How does a binder grip a surface where aromatic rings lie among charged side chains? The rings invite close hydrophobic contact, while the acids and bases need water or a polar partner. That is the problem posed by this site on a DUF5329 domain-containing protein, which we approach with a nanobody. Every structure and binding outcome here is a computational prediction, and none comes from an assay.

Target: MRTQSITALVLSLASQSALASTASDVLYLIEQMNSSPCTFIRNGDEHNGQEAAAHLRRKWDYAKDDVTSTQVFIDEVASKSWFTGRAYQVVCDGQSTSSAEWLSQKLLSKPN

Starting nanobody: QLQLVESGGGLVQAGGSLRLSCTASGRPIAMGWFRQGPGKEREFVASIIWLDGSAYYADSVKGRFTISRDNAKNTLYLQMNSLKSEDTAVYYCAKIKLSGIGVPGGFYPSIAVWGKGTRVTVSS

Predicted starting complex, target first:
């Protein structure tokens, strides 16, 4: 009797599911930014939600093969400048928070 | 595994110029040039963010060296002008890890892949 390893198949399916879930979360977060009326601050410059989302989409396109989880996306891609290391900020109704905090709150509110 | 291959090294007179190239397989986020002179440790020369071309330079090469990239060809360049004998080294192309990006000042990023190196000799 040949017993094929089910472990290899399960690991492969689990890896694909985790990456698909990460990509789904990332696209959700980008759209939350795109539709947001807040002001997004990058290296001291102000951007609207549409401009900030477009920039974040470009960063995602460069980084997706290196992003292993949604938390890695928030921490290493969406929250800081790759050039300066300065944390991105979000200003909503005069209140400033880091982009990391803002995105984490949006992720917690994601349906399903 | 992924390899980075540098080219463009050679012998050049002081005051001269050379252009180094490095072709990457796959899309990088950030890349850099490092060098190791005779009897010295490997040191940072320059780095670039692929997305927008933003660059850092070691103080010893600022104003003389220019890092650039061709996004369509996935190729990194180092234009070296006004070469000095102190620039004699093996030059290494490197792909920077995501976690090593965006650390300003005293910049020693974590490296994902090193190139094989290309020798530059500057004679007086």

Numbering is sequential along each chain, with no antibody scheme. Mutations always belong to the binder, and each step modifies the running best.

Problem. S54R replaces a CDR2 serine resting against target F83. Is this variant predicted to retain less affinity than the starting design?

Solution. Yes, it is predicted to retain less, so serine stays. Arginine still meets F83 but finds no new partner, perhaps leaving its length and charge uncompensated.

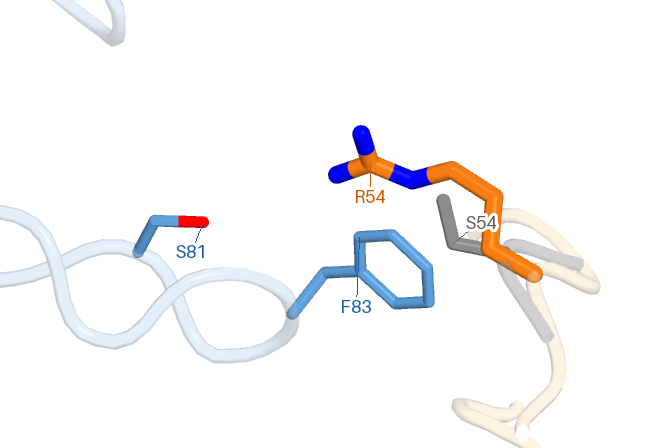
S54R beside target S81 and F83, with the old side chain gray, the new one orange and target residues blue. Throughout, dashed lines are the polar contacts of just the one model drawn; some don't hold up in repeat predictions, and the text doesn't count them.

Problem. I29V shortens a CDR1 isoleucine touching target A63, D66 and W82. What is the predicted binding consequence?

Solution. Improvement, and I29V carries forward. Valine keeps A63 and W82 and exchanges D66 for target Y62. An aromatic ring is plausibly better company for a hydrocarbon than a carboxylate is.

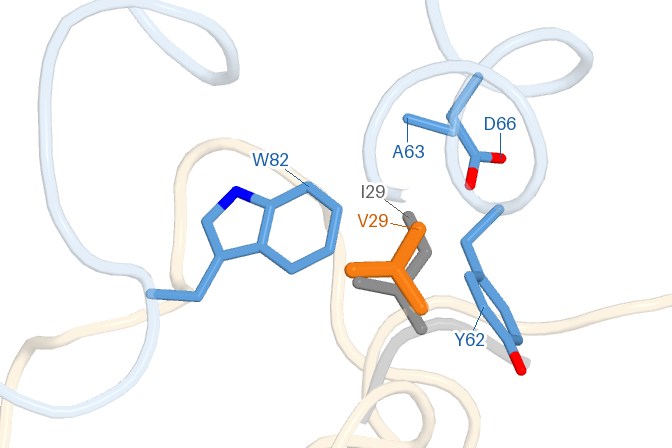
I29V among target Y62, A63, D66 and W82.

Problem. In CDR3, S99 grazes target E76, I101 leans on target W82, and G102 shares a backbone hydrogen bond with W82. Could you say whether S99D/I101L/G102S is favourable?

Solution. It is predicted to be unfavourable. Leucine keeps W82, but S102 loses the backbone bond and only brushes target K80, while D99 puts an acid near E76. The lost bond or the like charges could be responsible.

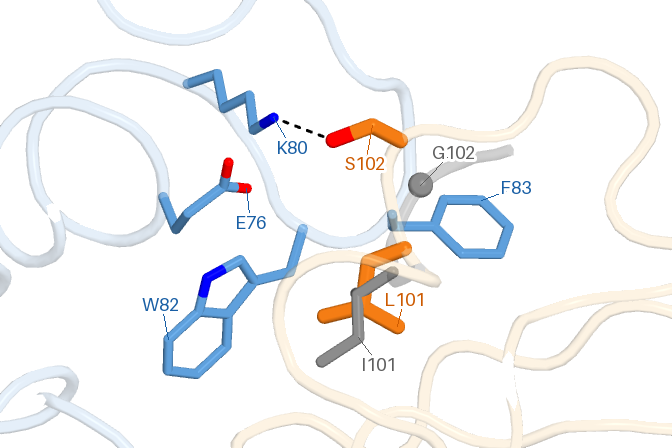
G102S and I101L with target E76, K80, W82 and F83.

Problem. R27 touches target Y62; V29 touches target Y62, A63 and W82; I49 touches target W82 and F83. Is weaker binding predicted for R27M/V29M/I49L?

Solution. Yes, far weaker binding is predicted, and the variant cannot be placed reliably on the target. Reshaping these aromatic contacts together may spoil the fit, though no single mutation can be blamed.

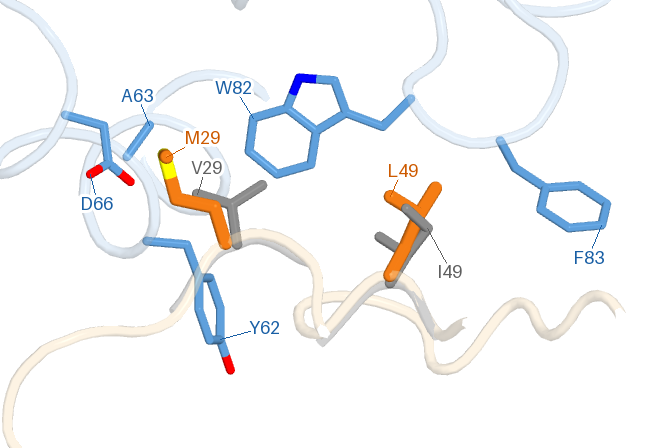
V29M and I49L, laid onto the earlier pose, with target Y62, A63, D66, W82 and F83.

Problem. V29L enlarges the valine lying against target Y62, A63 and W82. Does the variant retain less predicted affinity than the running best?

Solution. Yes, far less. Leucine keeps those partners and also reaches target D66, as isoleucine does. Both larger residues fare worse than valine, suggesting tight space or a cost for crowding the acid.

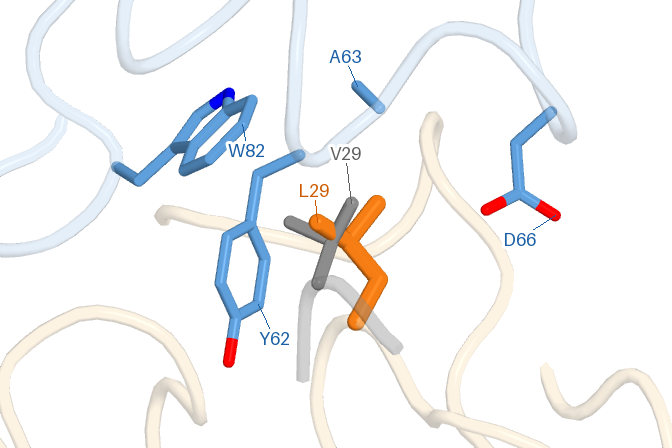
V29L among target Y62, A63, D66 and W82.

Problem. L51V trims a CDR2 leucine spanning target R58, Y62 and W82. Which word describes the predicted effect on binding?

Solution. Decline. Valine holds both rings but no longer reaches R58, so leucine's extra length probably supplies useful contact with the arginine's side chain.

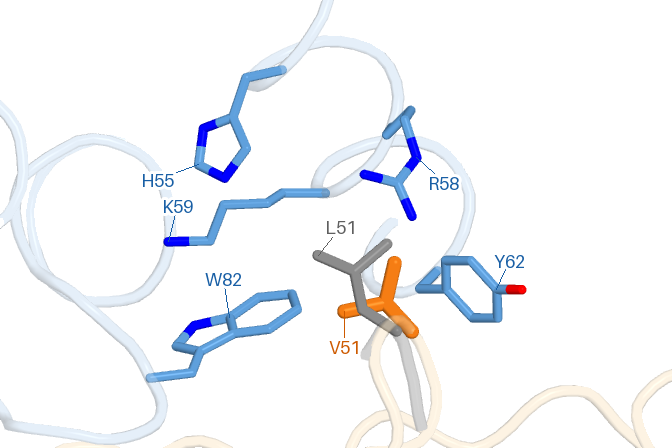
L51V with target H55, R58, K59, Y62 and W82.

Problem. L98 sits against target D66, E76 and W82, and G102 bonds to the W82 backbone. Is L98F/G102P a favourable change?

Solution. No, the prediction is strongly unfavourable, with no dependable bound arrangement. Phenylalanine adds bulk, while proline restricts the backbone and lacks an amide hydrogen; either could disturb CDR3.

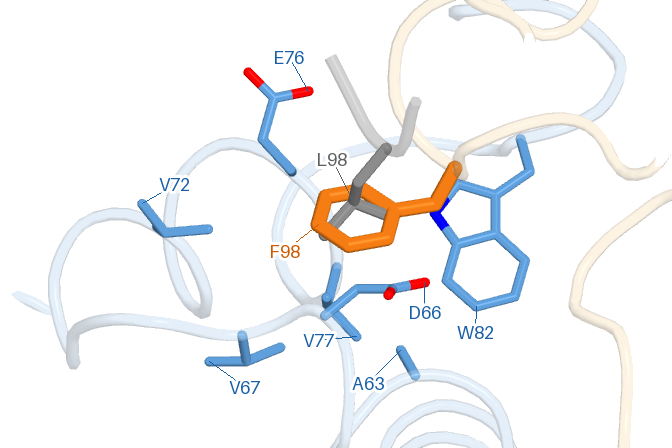
L98F amid target residues including D66, E76, V77 and W82.

Problem. V29I/G102S alters the valine beside target Y62, A63 and W82, and the glycine bonded to W82. Is weaker binding to be expected?

Solution. Yes, weaker binding is predicted. Isoleucine trades Y62 for target D66, and serine trades the backbone bond for a hydrogen bond to target K80. Undoing I29V could itself explain the decline, leaving serine's share uncertain.

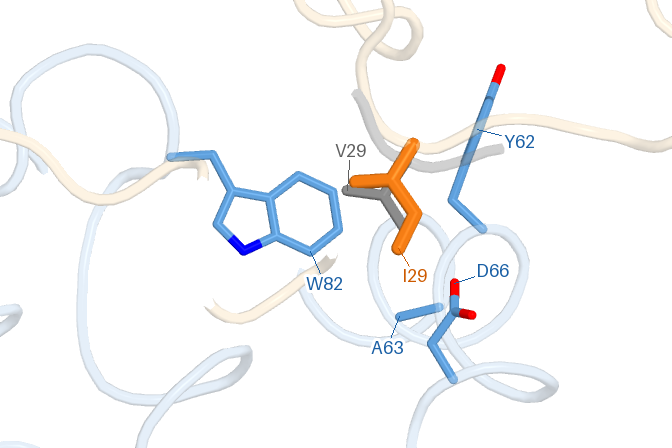
V29I among target Y62, A63, D66 and W82.

Problem. R27L/S99M replaces the arginine lying along target Y62 and the serine skimming target E76. Is less predicted affinity retained?

Solution. Yes, far less is predicted, and no trustworthy placement emerges to show new contacts. Both mutations turn polar residues hydrophobic, which may suit this charged neighbourhood poorly.

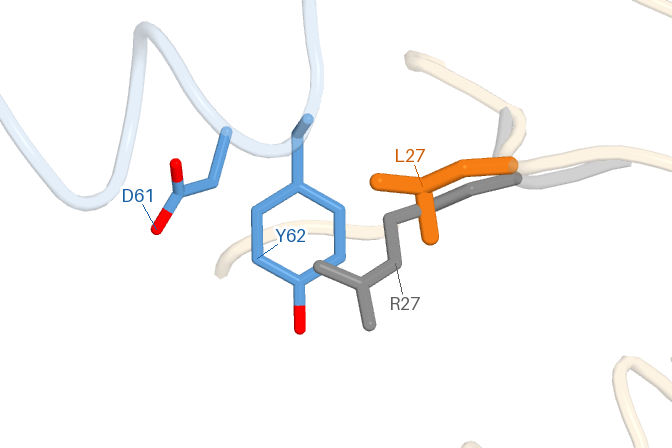
R27L, laid onto the earlier pose, beside target D61 and Y62.

Problem. S54P changes the serine next to target F83. What happens to predicted binding?

Solution. Decline, and a large one. Proline still touches F83, so the contacts do not explain it. Its ring may force an awkward backbone shape on CDR2.

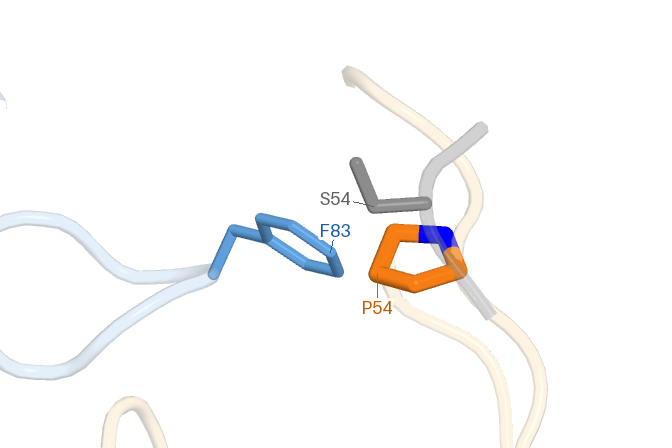
S54P beside target F83.

Problem. L98Y replaces the leucine meeting target D66, E76 and W82. Would you call that favourable?

Solution. No, it is predicted to be strongly unfavourable, and the complex has no reliable geometry. This mutation stands alone, so we can infer that a bulky ring fits poorly here, consistent with the variant containing L98F.

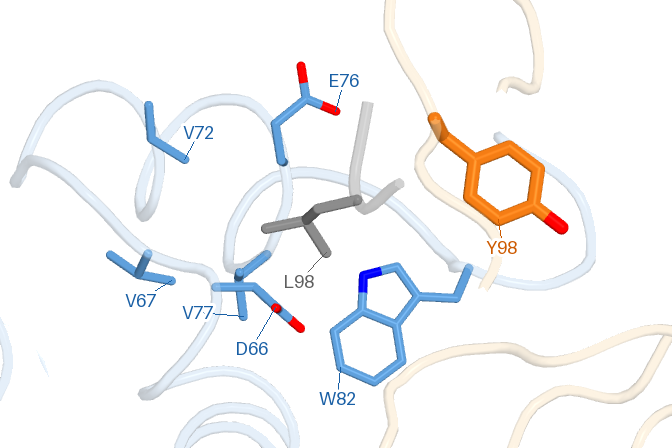
L98Y, laid onto the earlier pose, with target D66, V67, V72, E76, V77 and W82.

Problem. R27L/G102N changes the arginine against target Y62 and the glycine bonded to target W82. Is this variant expected to bind less well than the running best?

Solution. Yes, much poorer binding is expected, and the binder's position is uncertain. Both variants containing R27L fare badly, but neither isolates it; here the loss of glycine's flexibility may also matter.

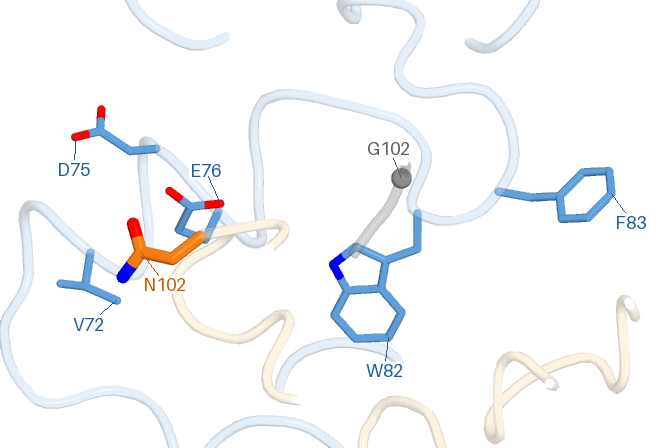
G102N, laid onto the earlier pose, with target V72, D75, E76, W82 and F83.

Problem. S54 contacts target F83, while I101 and the G102 backbone engage target W82. Is S54T/I101R/G102S predicted to retain less affinity?

Solution. Yes, predicted affinity falls sharply, with no credible bound structure to inspect. Changing adjacent partners of W82 together is a plausible cause, although threonine could contribute.

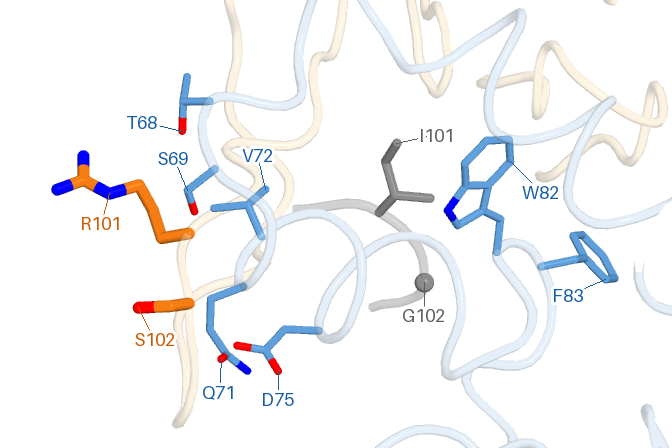
I101R and G102S, laid onto the earlier pose, near target residues including V72, D75, W82 and F83.

Problem. S54N/V103T changes the serine against target F83 and a CDR3 valine with no persistent target contact. What verdict sums up the predicted consequence?

Solution. Improvement, and both mutations join I29V in the running best. N54 keeps F83, T103 has no lasting partner, and binder L98 loses contact with target W82. These contacts do not explain the gain; asparagine might favour the CDR2 turn, or threonine might suit an exposed position.

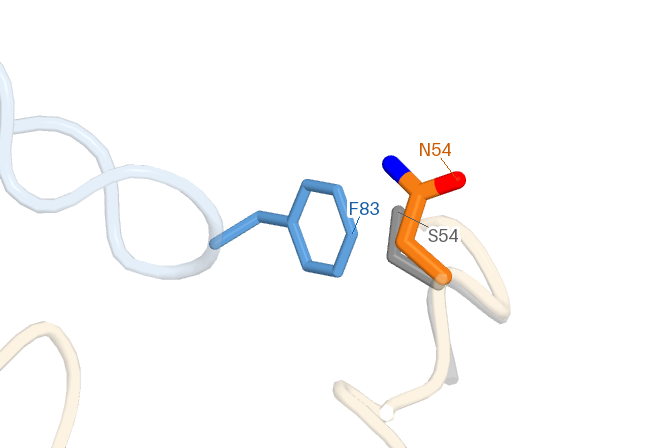
S54N beside target F83.

Problem. N54 now touches target F83, and G102 still bonds to the backbone of target W82. Can you say whether N54H/G102L is favourable?

Solution. It is predicted to be highly unfavourable. Histidine keeps F83, and leucine contacts target K80, W82 and G85, but the W82 backbone bond disappears, as does one from the backbone of binder I101 to K80. The added contact apparently cannot repay those hydrogen bonds, though histidine's part is unresolved.

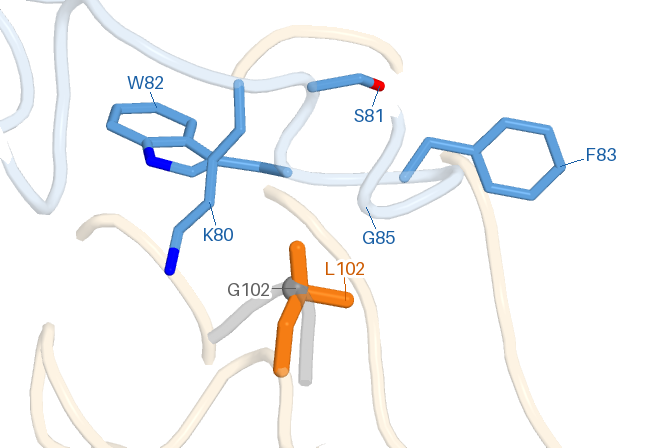
G102L with target K80, S81, W82, F83 and G85.

Problem. P28 brushes target Y62, I101 bonds to target K80 and touches target W82, and G102 bonds to W82. Is weaker binding expected from P28W/I101Y/G102F?

Solution. Yes, far weaker binding is predicted. W28 only brushes Y62, Y101 has no stable contact, and F102 merely grazes target W82 and F83. Binder L98 regains W82, but both hydrogen bonds vanish, suggesting that the large rings displace CDR3.

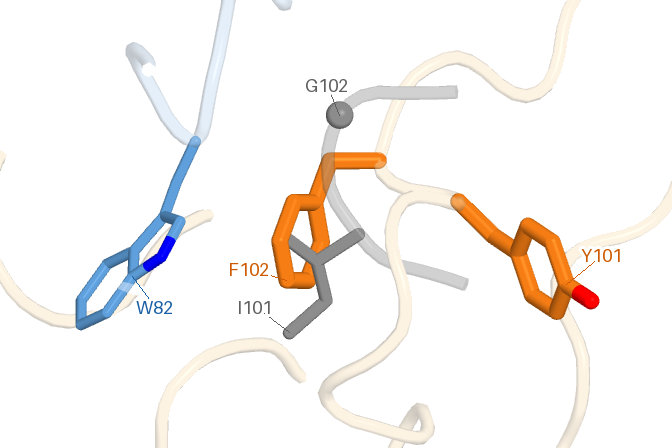
G102F and I101Y near target W82, with the old binder laid onto the new pose.

Problem. P28T/I101V/Y108T changes the proline grazing target Y62, the isoleucine engaging target K80 and W82, and a CDR3 tyrosine without a regular target partner. Is this variant expected to retain less affinity?

Solution. No, it is predicted to hold more, and all three mutations carry forward. T28 still grazes Y62, V101 keeps W82 without the K80 bond, and T108 makes no sustained contact. Meanwhile binder R27 leaves Y62 to lie against target D65, with a backbone hydrogen bond, despite approaching the like charge of target K64. Removing proline may free CDR1 for this shift, but the step cannot apportion credit.

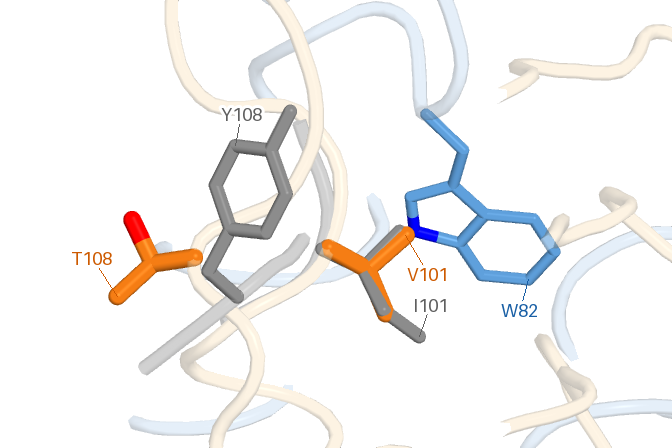
I101V and Y108T with target W82.

Problem. A55 skims target F83, Y56 rests on F83 and hydrogen-bonds to its backbone, and V101 touches target W82. What is predicted for binding after A55I/Y56M/V101I?

Solution. Decline. I101 restores the bond to target K80 and binder L51 gains target K59, yet I55 and M56 only skim F83, and binder R27 loses its hold on target D65, salt bridge included. Methionine lacks tyrosine's ring and hydroxyl, so the losses at F83, along with those at D65, probably outweigh the gains.

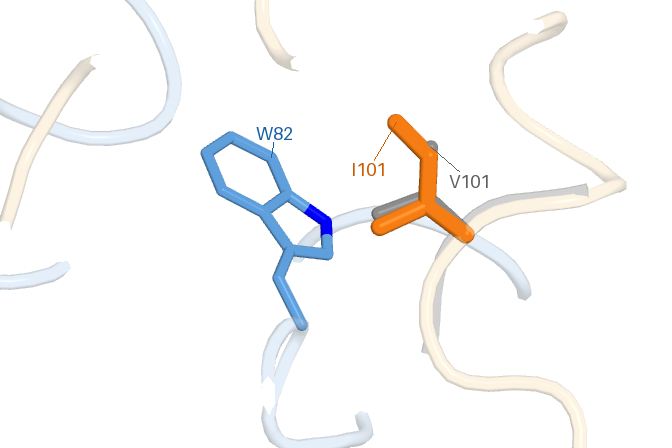
V101I beside target W82.

The overall best design carries P28T/I29V/S54N/I101V/V103T/Y108T. It is predicted to bind far better than the starting nanobody, and its interface is modelled with confidence.

Final nanobody: QLQLVESGGGLVQAGGSLRLSCTASGRTVAMGWFRQGPGKEREFVASIIWLDGNAYYADSVKGRFTISRDNAKNTLYLQMNSLKSEDTAVYYCAKIKLSGVGTPGGFTPSIAVWGKGTRVTVSS

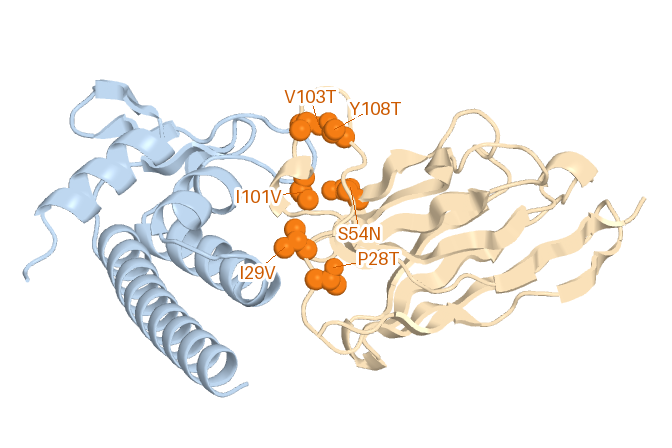
The whole final complex, with the target pale blue, the binder pale orange and side chains that differ from the start as orange spheres.

What, then, does this target want? The predictions favour a closely fitted cover for its Y62, W82 and F83. Binder V29, I49, L51 and V101 gather around W82; V29, W50 and L51 meet Y62; and I49, N54 and Y56 meet F83. Size preferences are local: valine beats isoleucine and leucine at binder position 29, whereas leucine beats valine at 51 and tyrosine at 98, where it lies against target D66 and E76.

Around this core, the favoured design supplies polar partners. Binder R27 and K95 form salt bridges with target D65 and D66 respectively, and binder N71 hydrogen-bonds to target Y62. Binder R27, Y56 and G102 bond to the target backbone at D61, F83 and W82, in that order.

The predictions argue against arginine or proline at binder position 54, where a small polar residue serves better, and against a bulky ring at 98. More tentatively, since these residues change only alongside others, they favour keeping binder R27, Y56 and G102, with a compact aliphatic side chain at 101. Every variant that replaces that glycine is predicted to bind less well.